Antibody substitutions against a Symmachiella acyl carrier protein

The target is an acyl carrier protein from Symmachiella: MTREEIYVEMQQALMDVLGLDADEVEPSSRFFHDLQGESIDLLDLSFQCQKKFGIDLKFQNLTTTGFLDTDDAGNLTAASAQRFQTAYPFLDIDQLRSDPSAEGIKNMLTVDALVSMVEHALTAVSAK

The starting antibody Fv, numbered sequentially along each chain: VH: EVQLLESGGGLVQPGGSLRLSCAVSGISVSEVHINWVRQAPGKGLEWIGIIFAGGNTYYATWAKGRFTISRDNSKNTVYLQMNSLRAEDTAVYYCARLLSSSLKYKPIGLWGQGTLVTVSS VL: DIQMTQSPSSVSASVGDRVTITCQSSPSDVNLVASWYQQKPGKAPKLLIYETSTLQSGVPSRFSGSGSGTDFTLTISSLQPEDFATYYCGGTSYRGRFITFGGGTKVEIK

Predicted structure:
């Protein structure tokens, strides 16, 4: 699937999960802040996308996995940064470093990020 | 301007089947969420189910198994397939769109004009 | 079963009267949010109020909605000749995946 095809399917999934109109979904839209998503909706979105794309993908892992360990100065630890980059090599680690908080993680979860997660998962499966 | 128009109603015998159509104009059927609701003569409103823009469907418990909502994007039309019809299924059938907006509890906002189904021998 | 129980089933009232219609959702552990519809004979229903208390565009301010938890109320503060109709509450689940209606209240001329 092309990235554009993945976007169309993601848009449809978001519309069904959140009850949105098509023009309410844009690549820069943040799932929690702009689309008014809740944690239960993110689980539902993961289920819908696993079904649509035939992949095992859990979007909630971004927000529930411990990427937020900081040192005494408040900087993201090297271990957390490495776990994040290993899991999400297509996301901007410097964005997380600038705000290593629950709010910062939520700000990273855009529609574009969701599409990238699907694209990465599909590419990993086909590379075998 | 978005409009909904039901068709396909008529007289059908008990045990029969009927497929209703909801023609959507002014927007793609893949961009809206369409409900079916019925109203027996002199009675109240009864929700049947919904098809979401992405194709997912949800039904009232009583309708599941007998009624099926589907669509054809090339005809911009939503369908209600009704099977094993009974006299109590006699009603005006409406298609209806969920209210557009960022609401978490979305109600029905736009209604079609309805089509009458009569189940009688 | 998830239900909206609407009362009264009918109201006989005069122009200028205050009319109150109630709905109760059940079971109490299912979170439903109320909407209200007006239906005149031979016509499709029309949305008046959604999210318990928000007026739909073009609906006169004499209509108001209130409620919380499982109990919801539609009030017409001063009944007008055009308000003689049947009114339905609608209960909407999260994201609109399930909708249910009350039995209706016919408001008629005394």
């Amino acid at each position: 699937m092309t990235r554009e095809e993945i976007y169309v399917e993601m848009q449809q999934a978001l519309m069904d999960v959140l009850g949105l109109d098509a023009d309410e979904v844009e690549p820069s839209s943040r799932f929690f802040h702009d689309l008014q998503g809740e944690s239960i909706d993110l689980l539902d979105l993961s289920f819908q996308c696993q079904k649509k794309f035939g992949i095992d993908l859990k979007f909630q892992n971004l927000t529930t996995t411990g990427f937020l360990d900081t040192d005494d100065a408040g900087n993201l630890t090297a271990a957390s940064a490495q776990r994040f980059q290993t899991a999400y090599p297509f996301l901007d680690i410097d964005q997380l470093r600038s705000d290593p908080s629950a709010e910062g993680i939520k700000n990273m979860l855009t529609v574009d990020a969701l599409v990238s997660m699907v694209e990465h998962a599909l590419t990993a499966v086909s590379a075998k | 301007e978005v409009q909904l128009l039901e068709s396909g109603g008529g007289l059908v015998q008990p045990g029969g089947s009927l497929r209703l159509s909801c023609a959507v104009s002014g927007i793609s059927v893949s961009e809206v969420h369409i409900n079916w609701v019925r109203q027996a003569p002199g009675k109240g409103l009864e929700w049947i189910g919904i098809i979401f823009a992405g194709g997912n469907t949800y039904y009232a418990t009583w309708a599941k198994g007998r009624f099926t909502i589907s669509r054809d994007n090339s005809k911009n039309t939503v369908y209600l397939q009704m099977n094993s019809l009974r006299a109590e299924d006699t009603a005006v059938y409406y298609c209806a769109r969920l209210l557009s907006s960022s609401l978490k509890y979305k109600p029905i906002g736009l209604w079609g004009q309805g089509t009458l189904v009569t189940v009688s021998s | 079963d998830i239900q909206m129980t609407q009362s009264p089933s009918s109201v006989s009232a005069s122009v200028g009267d205050r009319v109150t219609i109630t709905c109760q959702s059940s079971p109490s552990d299912v979170n439903l949010v109320a909407s209200w519809y007006q239906q005149k004979p031979g016509k499709a229903p029309k949305l008046l109020i959604y999210e318990t208390s928000t007026l739909q565009s073009g609906v006169p301010s004499r209509f108001s909605g209130s409620g919380s938890g499982t109990d919801f109320t539609l009030t017409i503060s001063s009944l007008q000749p055009e308000d003689f109709a049947t009114y339905y509450c609608g209960g909407t689940s999260y994201r609109g995946r399930f909708i249910t209606f009350g039995g209706g209240t016919k408001v008629e001329i005394k």

All structures and changes in binding described here are computational predictions, not experimental observations.

Trial 1. The heavy chain receives G54P in CDR-H2 and S101A in CDR-H3. In the parent, the backbone of Gly54 hydrogen-bonds to target Asp16, while Ser101 only grazes target Gly19, Asp21 and Glu24. The variant scores far below the parent and is dropped. It yields no reliable bound structure to inspect. Proline lacks a backbone NH and restricts loop shape, so it may disrupt the hold on Asp16, but the two substitutions cannot be judged separately.

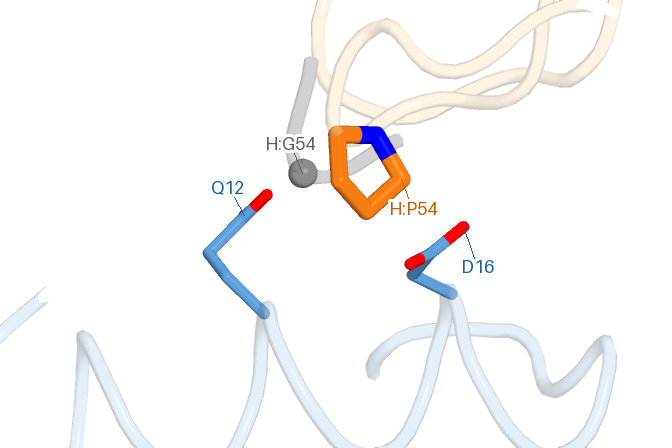
Heavy-chain G54P beside target Gln12 and Asp16, with the old side chain gray, the new one orange and target residues blue. Dashes in these pictures mark polar contacts in a single prediction; the text goes by what most predictions agree on, which may be fewer bonds.

Trial 2. Heavy-chain E31R reverses a charge in CDR-H1, where Glu31 rests against target Ala22. Predicted binding is essentially unchanged, and the parent stays. Arg31 rests against the same alanine and finds no salt bridge, which suggests that charge matters little here.

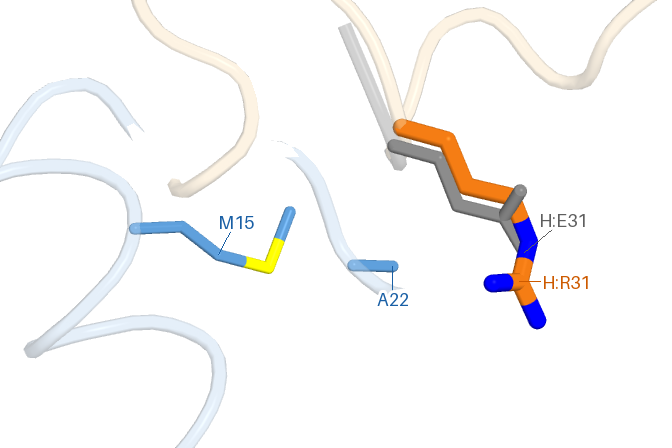
Heavy-chain E31R with target Met15 and Ala22.

Trial 3. Heavy-chain G54E is paired with S100K in CDR-H3. Gly54 supplies its backbone hydrogen bond to target Asp16, and Ser100 lies at the fringe of target Asp21. The pair is predicted to weaken binding greatly and is discarded. The complex cannot be modelled with confidence. A glutamate at 54 could crowd the target helix and repel Asp16, although this trial alone cannot clear the lysine.

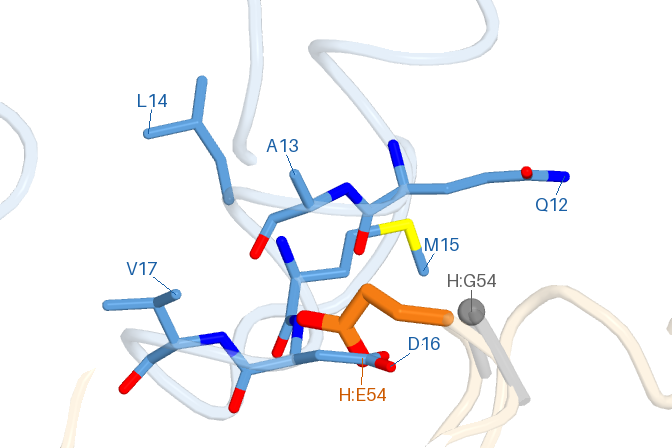
Heavy-chain G54E, overlaid on the parent's pose, with target residues Gln12 through Val17.

Trial 4. Heavy-chain S100K is now made alone, replacing the serine that just brushes target Asp21. This variant is predicted to bind more tightly and becomes the parent. Lys100 lies against Asp21 and forms a salt bridge with target Asp23. A long, positive side chain apparently reaches acidic groups that serine cannot. The result also points to G54E as the source of the previous loss.

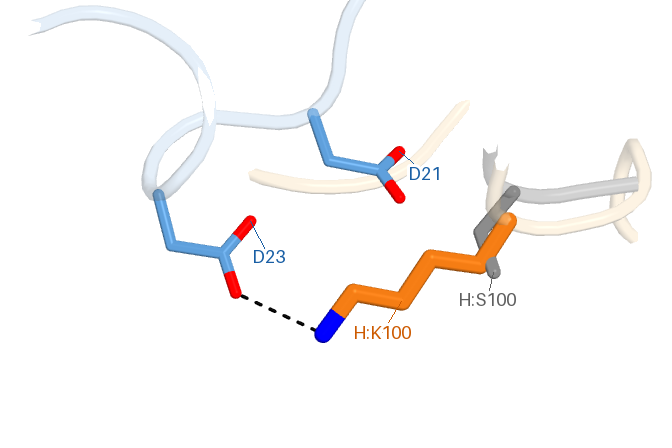
Heavy-chain S100K with target Asp21 and Asp23.

Trial 5. Heavy-chain A53R and S101L enlarge a residue in each of CDR-H2 and CDR-H3. Ala53 nestles against target Met15 and hydrogen-bonds through its backbone to Asp16, while Ser101 makes only glancing contact with target Gly19 and Glu24. The variant is predicted to bind far worse, so the parent is retained. No dependable pose emerges. Arginine may be too large for the space beside Met15, but the leucine could also contribute.

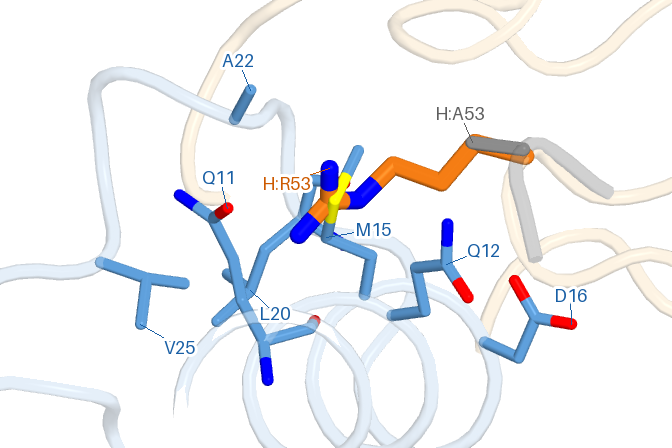
Heavy-chain A53R, overlaid on the parent's pose, with nearby target residues including Met15, Asp16 and Leu20.

Trial 6. The heavy-chain substitutions are G54R and S102N. Gly54 bonds through its backbone to target Asp16, and Ser102, in CDR-H3, sits just within reach of target Glu24 and Gln36 in this parent. Together they score far below the parent, and neither is kept. The binding pose is again uncertain. Arginine might seem a natural partner for an aspartate, but poor results with proline, glutamate and arginine suggest that position 54 is limited by space or backbone shape. The effect of Asn102 remains unknown.

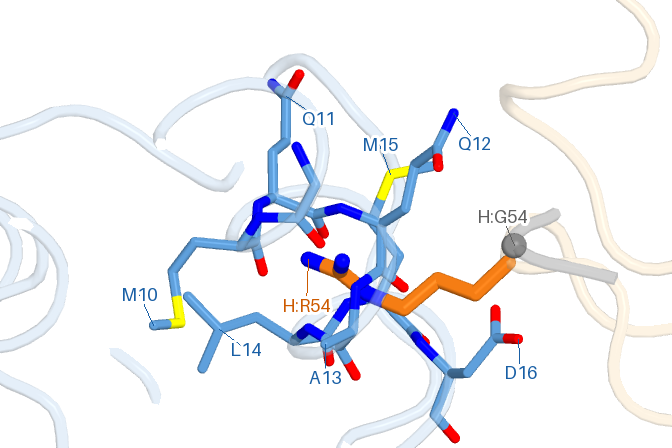
Heavy-chain G54R, overlaid on the parent's pose, with target residues Glu9 through Asp16.

Trial 7. Heavy-chain V32I in CDR-H1 is combined with S101G. Val32 has no consistent contact with the target, and Ser101 skims target Gly19 and Glu24. The combination is predicted to strengthen binding, and both substitutions pass into the new parent. Ile32 lightly touches target Asp21, and the backbone of Gly101 hydrogen-bonds to Glu24.

Nearby, heavy-chain Glu31 gains a backbone-to-backbone hydrogen bond with target Ala22, Lys100 shifts its packing from Asp21 to Glu24, and Ser102 settles against target Gln36. Glycine may let CDR-H3 fit more closely, though the isoleucine could share the credit.

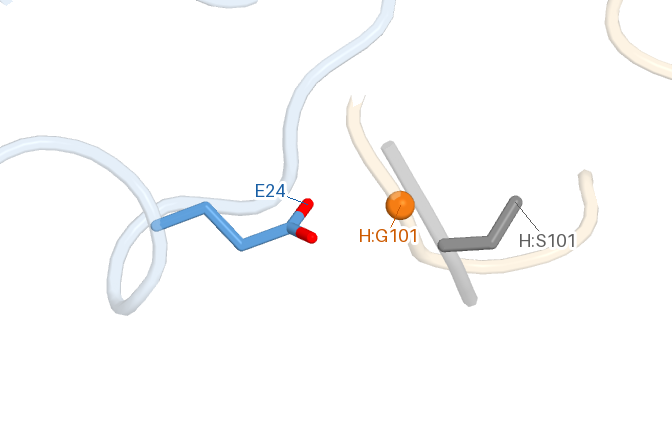
Heavy-chain S101G with target Glu24.

Trial 8. Heavy-chain K100Y and G101L alter adjacent CDR-H3 residues. Lys100 forms a salt bridge with target Asp23 and lies against Glu24, to which the Gly101 backbone hydrogen-bonds. The variant is predicted to bind more weakly and is set aside. Tyr100 leans on target Asp21 without replacing the salt bridge, and Leu101 only grazes Glu24. Heavy-chain Ser102 trades its contact with target Gln36 for a hydrogen bond to Glu24. Bulky, uncharged residues probably suit this acidic patch less well, although their individual costs are unresolved.

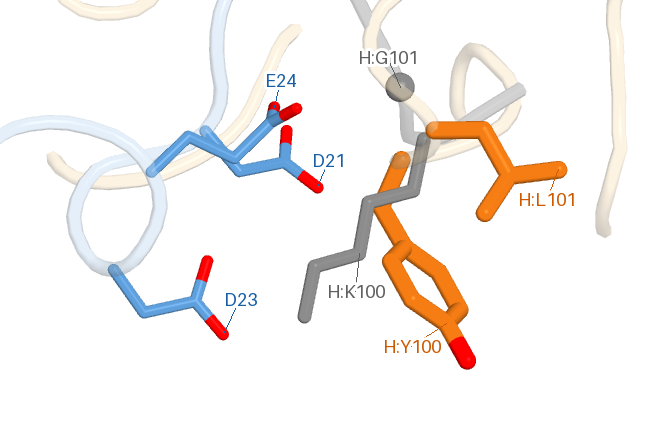
Heavy-chain K100Y and G101L with target Asp21, Asp23 and Glu24.

Trial 9. Heavy-chain S102K lengthens a side chain that rests against target Gln36. The variant scores above the parent and replaces it. Lys102 lies across target Leu20, Asp34, Leu35 and Gln36 and hydrogen-bonds to the backbone of Asp34. No salt bridge appears, so the likely benefit is reach: lysine's hydrocarbon stem can cover the leucines while its tip finds a polar partner.

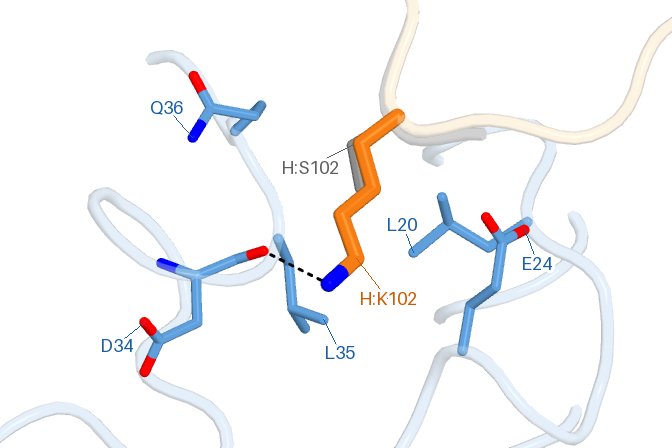
Heavy-chain S102K with target Leu20, Glu24, Asp34, Leu35 and Gln36.

Trial 10. Heavy-chain G54R is combined with G101N. Both glycines use their backbones to hydrogen-bond to the target, Gly54 to Asp16 and Gly101 to Glu24. The variant is predicted to bind much worse, leaving the parent in place. There is no trustworthy model of its contacts. Every variant that replaces Gly54 has lost a well-defined pose, which makes that position the main suspect, though each also carries another substitution.

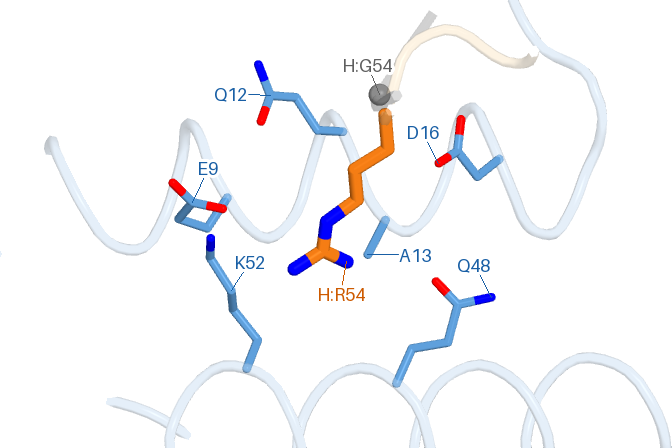
Heavy-chain G54R with surrounding target residues, including Gln12, Asp16, Gln48 and Lys52.

Trial 11. Light-chain R95K exchanges one positive residue for another in CDR-L3. Arg95 hydrogen-bonds to the backbones of target Leu18 and Gln36, lies against Leu18 and forms a salt bridge with Asp41. The substitution is predicted to weaken binding and is not adopted. Lys95 keeps only the packing against Leu18.

Heavy-chain Lys100 regains target Asp21, but other packing is lost: heavy-chain Lys102 with Gln36, heavy-chain Lys104 with Glu38, and light-chain Tyr94 with Ile40. Charge alone seems insufficient, probably because arginine's broad guanidinium group can engage several partners at once.

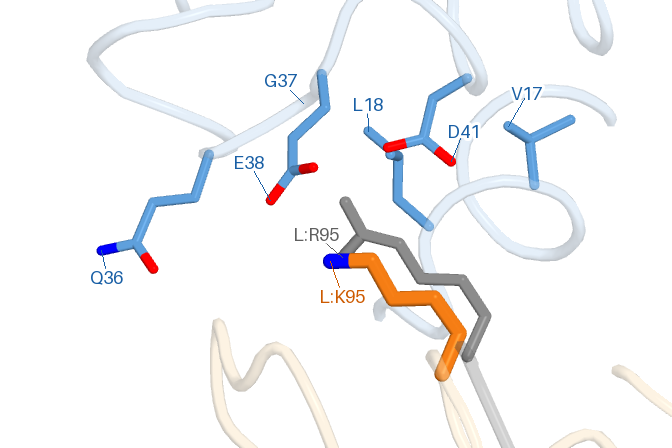
Light-chain R95K with nearby target residues, including Leu18, Gln36 and Asp41.

Trial 12. Heavy-chain E31S and N56S place serines in CDR-H1 and CDR-H2. Glu31 rests on target Ala22 and shares a backbone hydrogen bond with it. Asn56 lies against target Asp16, bonding to it through both backbone and side chain. The pair is predicted to bind better and is carried forward as the parent.

Ser31 keeps the backbone bond but gives up the packing, Ser56 preserves the interactions with Asp16, and heavy-chain Lys100 again lies against target Asp21. These small changes do not clearly explain the gain, and neither serine is tested alone.

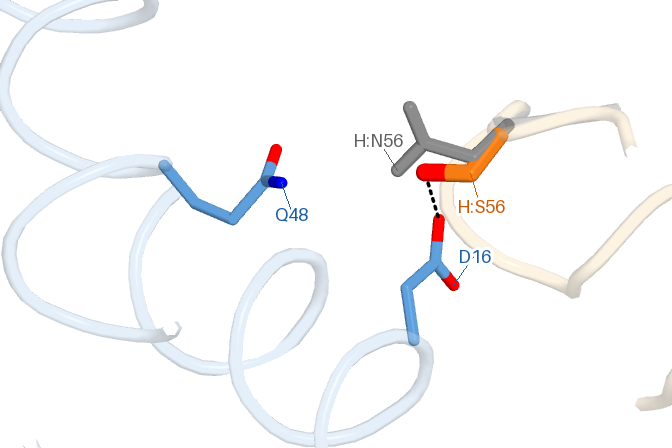
Heavy-chain N56S with target Asp16 and Gln48.

Trial 13. Heavy-chain K104L removes a charge from CDR-H3, where Lys104 lies against target Glu38 and forms a salt bridge with it. The variant scores about level with the parent, which is retained. Leu104 only brushes target Gln36 and Glu38. The salt bridge apparently adds little, perhaps because water competes effectively for both charges.

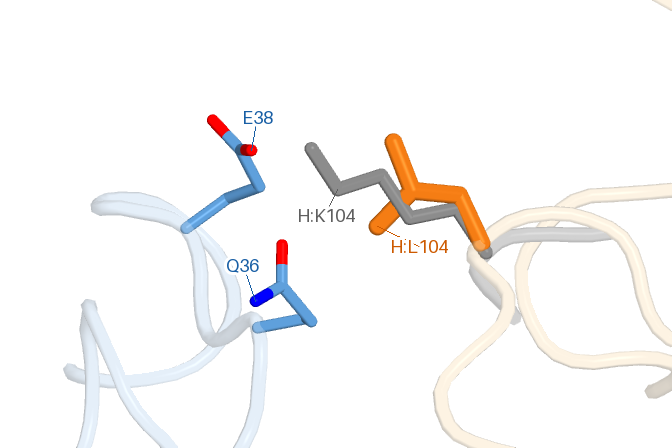
Heavy-chain K104L with target Gln36 and Glu38.

Trial 14. Heavy-chain R97Y replaces the CDR-H3 arginine that forms a salt bridge with target Asp21. The variant is predicted to bind more weakly, and the parent stands. Tyr97 makes only marginal contact with Asp21, while heavy-chain Lys102 shifts some of its packing from target Gln36 to Glu24. Losing the charge pair is the likely cost, so salt bridges in the same loop seem to differ in value.

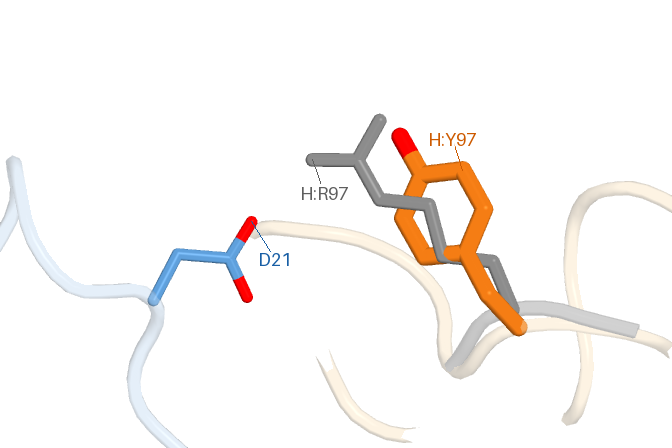
Heavy-chain R97Y with target Asp21.

The best design is the parent established in trial 12, carrying heavy-chain E31S, V32I, N56S, S100K, S101G and S102K with an unchanged light chain. It scores far above the starting antibody, and its interface is modelled with confidence.

Its sequence is: VH: EVQLLESGGGLVQPGGSLRLSCAVSGISVSSIHINWVRQAPGKGLEWIGIIFAGGSTYYATWAKGRFTISRDNSKNTVYLQMNSLRAEDTAVYYCARLLKGKLKYKPIGLWGQGTLVTVSS VL: DIQMTQSPSSVSASVGDRVTITCQSSPSDVNLVASWYQQKPGKAPKLLIYETSTLQSGVPSRFSGSGSGTDFTLTISSLQPEDFATYYCGGTSYRGRFITFGGGTKVEIK

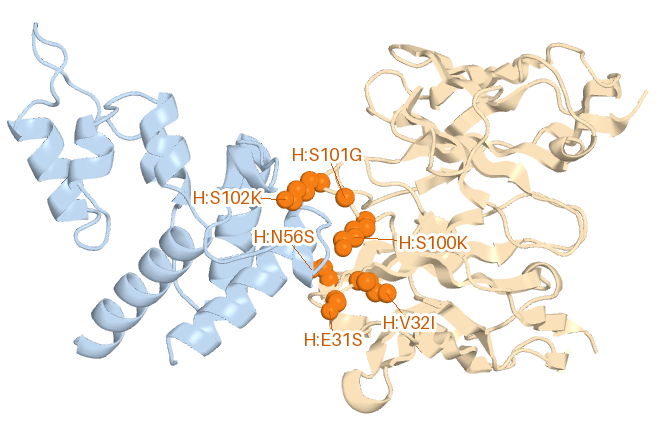
The final complex, with the target pale blue, the antibody pale orange and side chains that differ from the start shown as orange spheres.

For this target, the predictions favor small CDR-H2 residues around Asp16: heavy-chain Ala53, Gly54, Gly55 and Ser56 all offer it backbone hydrogen bonds. At the acidic stretch from target Asp21 to Glu24, they favor positive side chains at heavy-chain 97 and 100, with glycine at 101 in the best design. A long lysine at heavy-chain 102 suits the surface around target Leu20 and Asp34 to Gln36, and light-chain 95 prefers arginine for its bonds to Asp41 and the target backbone.

Heavy-chain His33, Phe52 and Lys106 also contact the target between Met15 and Leu20, while light-chain Tyr94 and Arg97 engage target Asp41 and Asp44, respectively. These residues persist in the models but are never varied. Heavy-chain 31 and 104 appear tolerant of change. The predictions argue against replacing heavy-chain Gly54, exchanging light-chain Arg95 for lysine, or putting tyrosine at heavy-chain 97. Less certainly, since the evidence comes from paired substitutions, they discourage bulk at heavy-chain 53 and 101 and loss of the charge at 100.